How can a small helical protein cover a patch of greasy and aromatic side chains while accommodating the charges at its rim? That is the problem posed by this largely helical site on a XamI family restriction endonuclease from Actinomycetes. All structures and changes in binding described here are a computational model's predictions, not observations.

Target sequence: MPQPKPPTWSLTELEQQRQASTELFRHERTSEPLEQYLSQYEVSKAAIDTILEMTVDLETVTESAAEILGDVDLADVARYLASPPISNDDLRTIADTTTTPSKVKKNLESAQNLMNVILMGLDRERFPWVGEGRQASEAERNTAAVSTAAMHAFRWVETWRRHNGKRTQESAVKSFLAQKCGFTEVATRKVLNITQAPAPGEFCGEALVGTRKADIIIRLHDGRLMPIECKVSNSETNSYKRINNDAAVKAVVWTNEFGSVNVVPAAMLSGVFALNNLGYAQEKGLYLLWAHEMEPLKEFLEVAQ

Starting binder: SDDDDKKKRFIKMILMRMLIDLLFIIFDDDEDEEIKKQAKEIFSEVLFLMLNIDDLDDDEVKKKFKSIIEKFEKLF

The binder's first helix lays M16, I20, L23, F24 and F27 against the target, and its second contributes F43, L47, L51 and their neighbours. Every edit is to the binder. Each mutant is built on, and compared with, the incumbent, the best design so far.

## Mutant 1

What do F24Y in helix 1 and D55T in helix 2 do?

Result: The pair is predicted to be deleterious. F24 rests against target N142 and V146, whereas tyrosine keeps only V146. T55 retains the contact with target N234 and adds S235, but gives up a negative charge. Either edit could be responsible, and the starting design remains the incumbent.

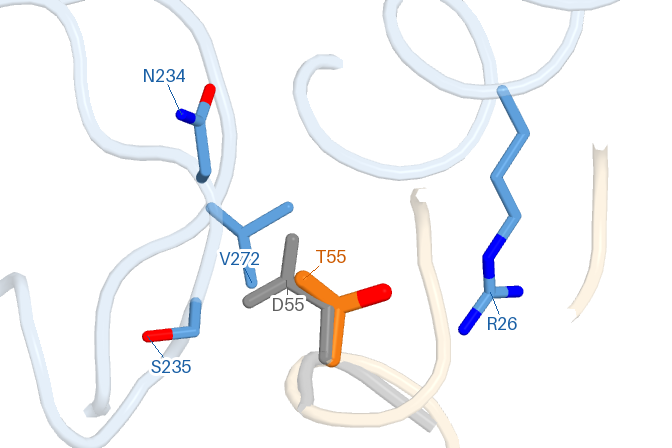
D55T near target N234 and S235, with the old binder laid onto the new pose; the old side chain is gray, the new one orange and target residues blue. Dashes in these pictures mark polar contacts in a single prediction; a bond that most other predictions lack is treated as absent in the text.

## Mutant 2

How does the binder fare with I20V and F27Y in helix 1, plus N52D in helix 2?

Result: By the model, it is more likely to bind. V20 touches target S147 as isoleucine did. Y27 loses target L38 but stays against Y41 and gains a hydrogen bond to E42. At position 52, a hydrogen bond to target R161 becomes a salt bridge. Better pairing with these two rim charges plausibly explains the gain, although no edit is isolated. All three carry forward in the new incumbent.

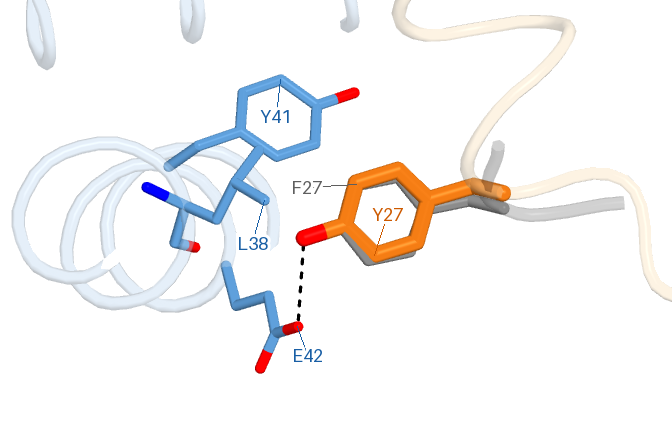
F27Y beside target L38, Y41 and E42.

## Mutant 3

What follows from L47E in helix 2 and L56M in the loop after it?

Result: The mutant is predicted to be severely damaged. L47 lies among target P33, Y37 and F154, and glutamate keeps only Y37. A carboxylate in these nonpolar surroundings probably sheds water without finding a charged partner. M56 merely grazes target S235, and binder R17 loses a salt bridge to target E125. Both edits are dropped.

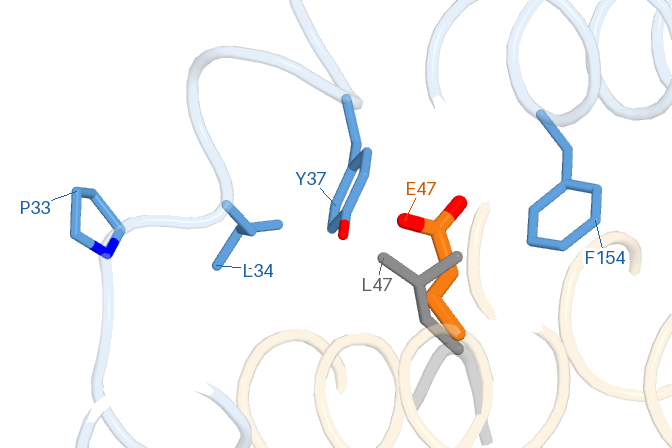
L47E among target P33, L34, Y37 and F154.

## Mutant 4

What happens when helix 1 takes M16Q and L23F?

Result: Binding becomes far less likely, by the model, which cannot place the binder reliably. In the incumbent, M16 meets target A150, M151 and F154, while L23 meets target Y37, Y41 and V146. Glutamine may be too polar for the first patch, or phenylalanine too bulky for the second, but no trustworthy new contacts exist to decide it.

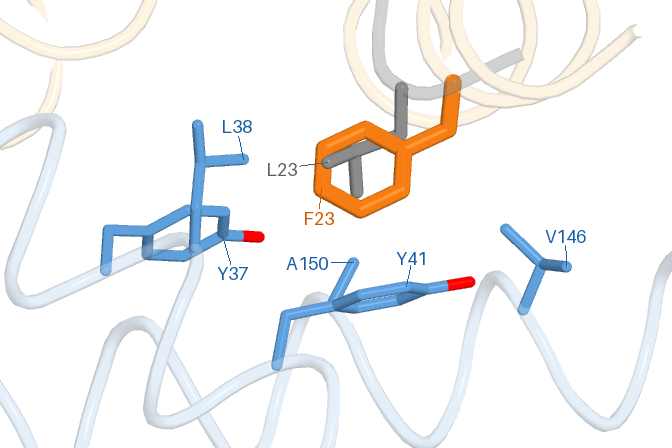
L23F with target Y37, Y41, V146 and A150.

## Mutant 5

What is the effect of V20I and Y27R in helix 1, with D55N in helix 2?

Result: The combination is predicted to be strongly deleterious. R27 forms a salt bridge with target E42 but loses the ring's contact with Y41. D55 hydrogen-bonds to target N234 and, through a backbone contact, to S235; asparagine only brushes them. I20 restores the starting residue and adds target A150. The new salt bridge seems poor compensation for the lost packing and hydrogen bonds.

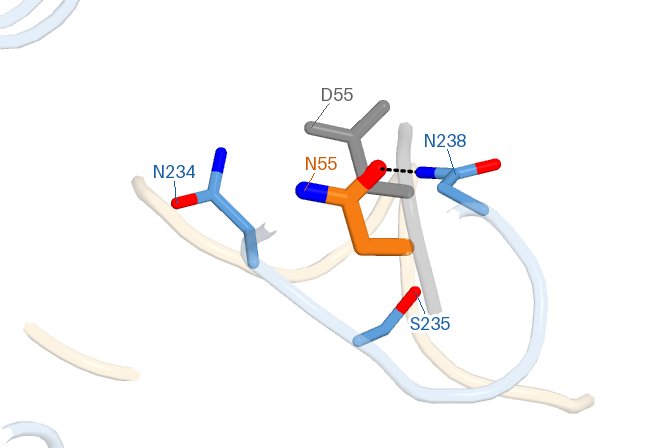
D55N near target N234, S235 and N238.

## Mutant 6

Where do D52L and D55P in helix 2, with E60D in helix 3, leave the design?

Result: It is less likely to bind, by the model. Leucine cannot keep the salt bridge to target R161. Proline, which also lacks a backbone NH, loses the hydrogen bonds to target N234 and S235. Position 60 has no lasting contact in either form, so the two lost aspartates are the likelier cause.

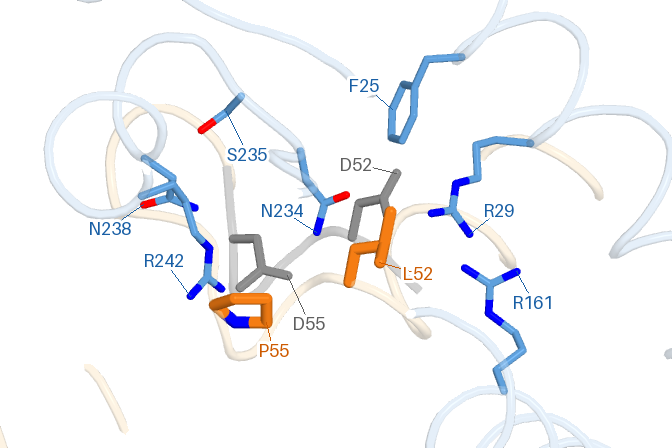
D55P and D52L near target R161, N234 and S235.

## Mutant 7

How do Y27F in helix 1, S44Y in helix 2 and the loop edit L56Q play out?

Result: They are predicted to be highly damaging, and no dependable binding arrangement emerges. F27 lacks the hydroxyl that bonds to target E42, but the starting design docked with that same residue. L56 has no regular target partner. Suspicion therefore falls on S44Y, which puts a large ring where a small serine hydrogen-bonds to the backbone of target T30.

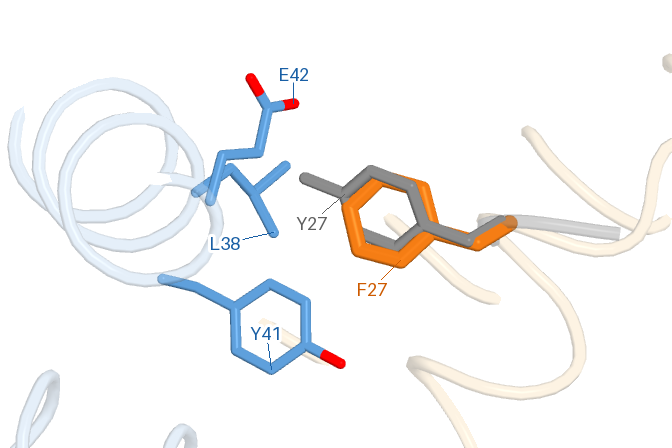
Y27F beside target L38, Y41 and E42, with the mutant laid onto the earlier design's pose.

## Mutant 8

What comes of L23I in helix 1, K40R in helix 2 and E60T in helix 3?

Result: The predicted effect is deleterious. I23 keeps target Y41 and V146 but loses Y37, suggesting that side-chain shape matters here as well as greasiness. R40 trades a glancing touch on target L34 for a salt bridge with E35, which does not rescue the mutant. Position 60 stays out of the interface.

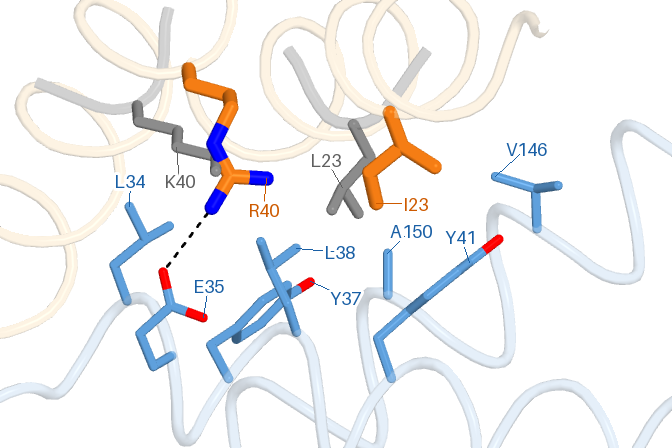
L23I and K40R with target E35, Y37, Y41 and V146.

## Mutant 9

What does the model make of F24S in helix 1 and D52E in helix 2?

Result: It rates this mutant less likely to bind. Serine gives up the ring's contacts with target N142 and V146, and neighbouring binder L23 also loses V146. E52 preserves the salt bridge to target R161, although binder D55 loses its hydrogen bond to S235. Lost nonpolar coverage is a plausible cause, but the longer acid may contribute.

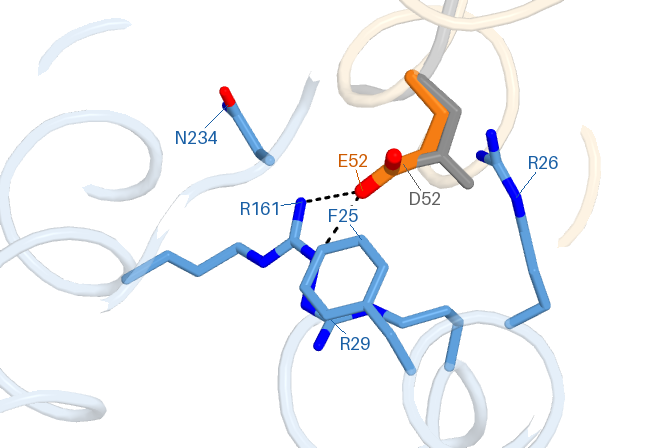
D52E near target R29 and R161, with the old binder laid onto the new pose.

## Mutant 10

What changes with L23M in helix 1 and L51Y in helix 2?

Result: The predicted damage is large. M23 exchanges target V146 for L38. L51 touches target F154, V157, E158 and R161, whereas tyrosine keeps only F154 and E158. Binder D52 also loses its salt bridge to R161, so the long, hydroxyl-tipped ring may disturb this whole corner.

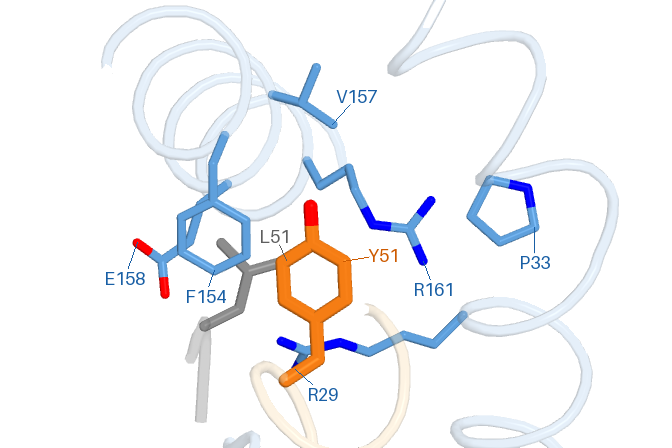
L51Y among target F154, V157, E158 and R161.

## Mutant 11

How do V20N in helix 1, D52E in helix 2 and L56F in the loop compare with the incumbent?

Result: They are predicted to be damaging. Valine sits against target S147, while asparagine only skims V146, S147 and A150. E52 again keeps the bridge to target R161, and F56 finds no consistent partner. The contacts explain little here, though a polar residue may suit position 20 poorly.

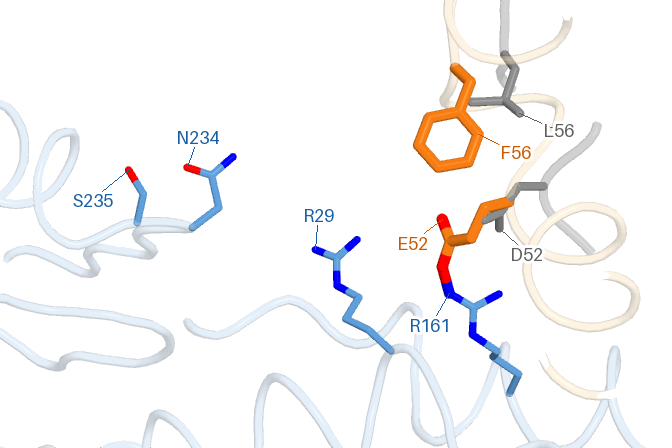
D52E and L56F near target R29, R161, N234 and S235.

## Mutant 12

What happens when helix 2 receives F43L and F48A?

Result: The pair is predicted to be advantageous. L43 keeps target L34 and Y37 but loses L38. A48 only grazes target R29, where phenylalanine covered R29, T30 and P33. Elsewhere, binder L19 gains target Y37 and L51 gains P33, while L47 loses F154. The lost contacts do not explain an improvement; perhaps removing two rings lets the helices settle more comfortably. Both edits carry forward in the new incumbent.

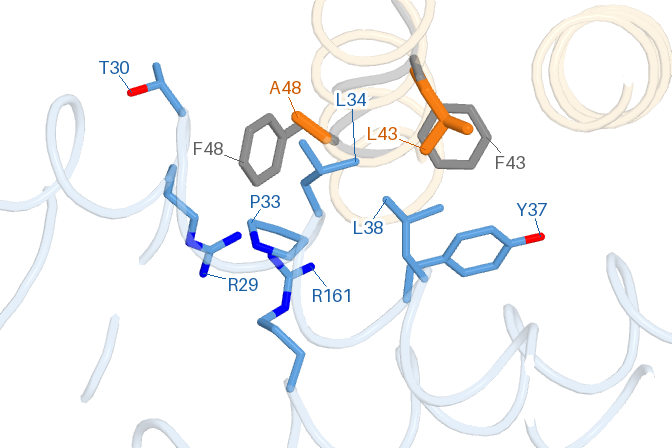
F43L and F48A facing target R29, T30, P33, L34, Y37 and L38.

## Mutant 13

What is the outcome of L23V in helix 1 with L47D in helix 2?

Result: By the model, binding is much less likely, and the binder's placement becomes uncertain. L23 now spans target Y37, Y41, V146 and A150, while L47 contacts target L34 and Y37. Valine shortens the first side chain and aspartate charges the second, echoing L47E. Both could weaken the nonpolar centre.

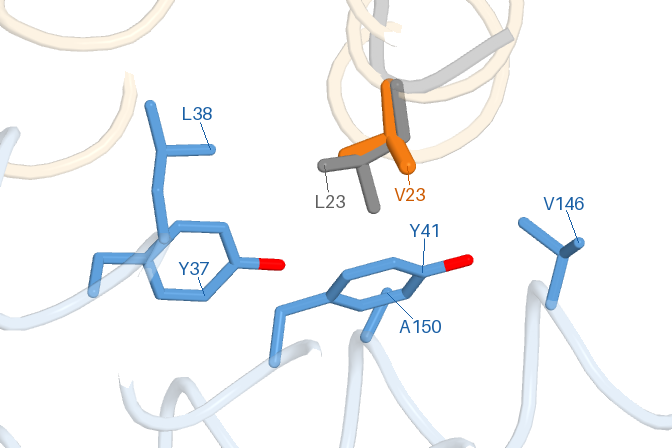
L23V with target Y37, Y41, V146 and A150.

## Mutant 14

How does the design respond to L19I in helix 1, with L47K and L51V in helix 2?

Result: The edits are predicted to be severely deleterious, leaving no credible docked structure. In the incumbent, L19 and L47 both touch target Y37, and L51 reaches from target P33 to R161. Position 47 may dislike charge of either sign, although the two β-branched replacements, less suited to helices than leucine, could share the blame.

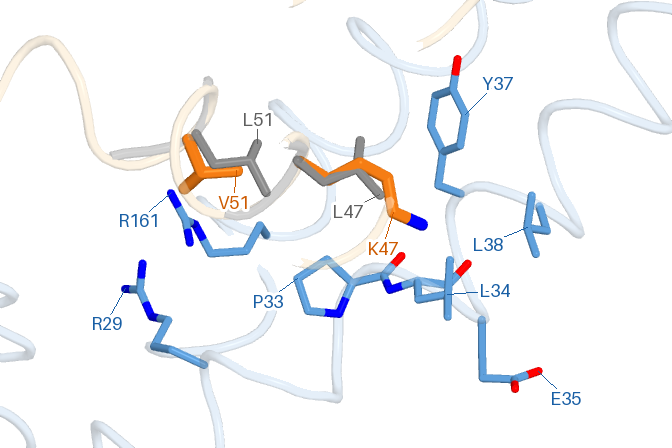
L51V and L47K near target P33, L34, Y37 and R161, with the mutant laid onto the earlier design's pose.

## Mutant 15

What do L47T and L51F, both in helix 2, bring?

Result: The mutant is less likely to bind, by the model. T47 keeps target Y37 but loses L34, and binder L43 slips off Y37. F51 retains all of leucine's packing partners but not the backbone hydrogen bond with target R161. The penalty is milder than in mutants with a charge at 47, consistent with that position preferring uncharged residues.

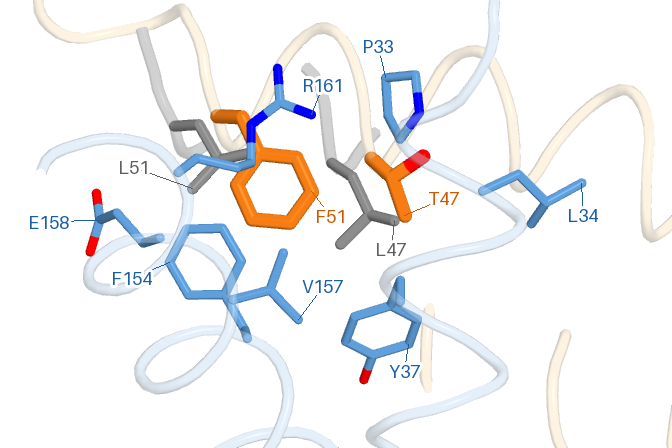
L51F and L47T among target P33, L34, Y37, F154 and R161.

## Mutant 16

What follows from L19V and L23E in helix 1, with D52Y in helix 2?

Result: A deleterious effect is predicted. V19 still touches target Y37. E23 loses target A150 but keeps its other partners and hydrogen-bonds to Y37, which may soften the cost of its charge. Y52 rests against target R29 and R161, where aspartate forms salt bridges to both. Those lost charge pairs are a likely part of the penalty.

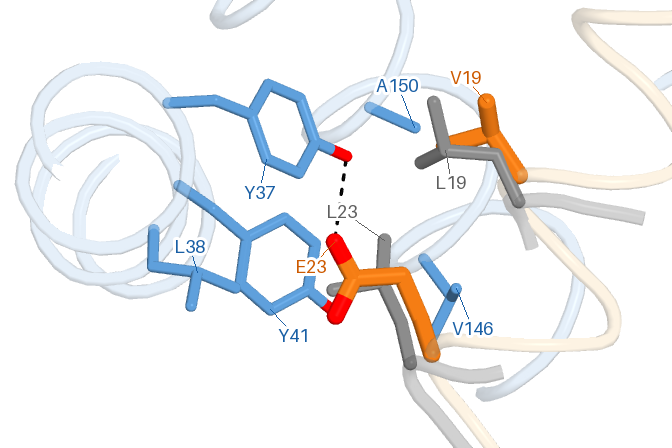
L23E and L19V with target Y37, Y41, V146 and A150.

## Mutant 17

What is the effect of L19K in helix 1, with K40V and L43V in helix 2?

Result: The model predicts heavy damage. K19 keeps target Y37 but brings a charge beside it. Position 40 makes only slight contact before and after. V43 loses target Y37 and scarcely reaches L34, and binder Y27 loses target L38. Valine may be too short at 43, although the lysine could also be costly.

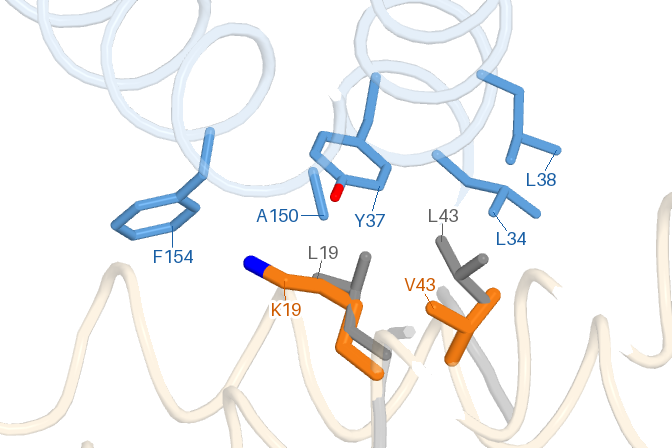
L19K and L43V near target L34, Y37 and L38.

## What the target wants

The best design overall is mutant 12, which carries I20V, F27Y, F43L, F48A and N52D. It is predicted to bind better than the start, with a confidently modelled interface.

Final binder: SDDDDKKKRFIKMILMRMLVDLLFIIYDDDEDEEIKKQAKEILSEVLALMLDIDDLDDDEVKKKFKSIIEKFEKLF

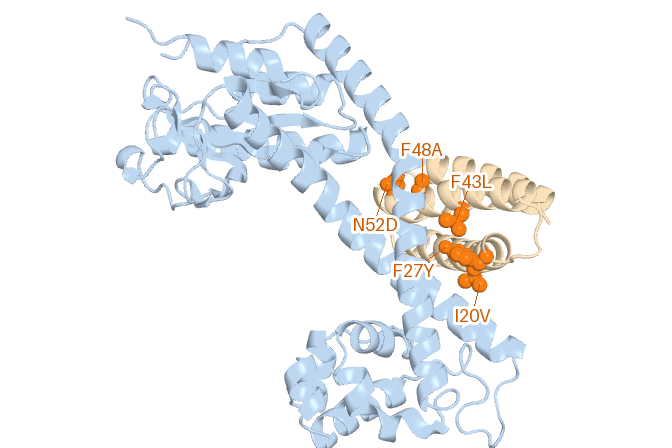
The whole final complex, with the target pale blue, the binder pale orange and side chains that differ from the start as orange spheres.

The predictions favor a leucine-rich centre. Binder L19, L23, L43 and L47 surround target Y37, while M16, M50 and L51 cover target F154, and F24 shields target V146. Small residues suit 44 and 48, with valine at 20.

At the rim, they favor polar groups that keep specific partners: tyrosine at 27, against target Y41 and bonded to E42; aspartate at 52, between target R29 and R161; and aspartate at 55, bonded to the target loop at N234 and S235.

They argue against charge at 47, against replacing leucine at 23 or 51 even with other nonpolar residues, against a large ring at 44, and against trading packing for a new salt bridge. Because every mutant combines edits, these preferences are inferences, firmest where several mutants agree.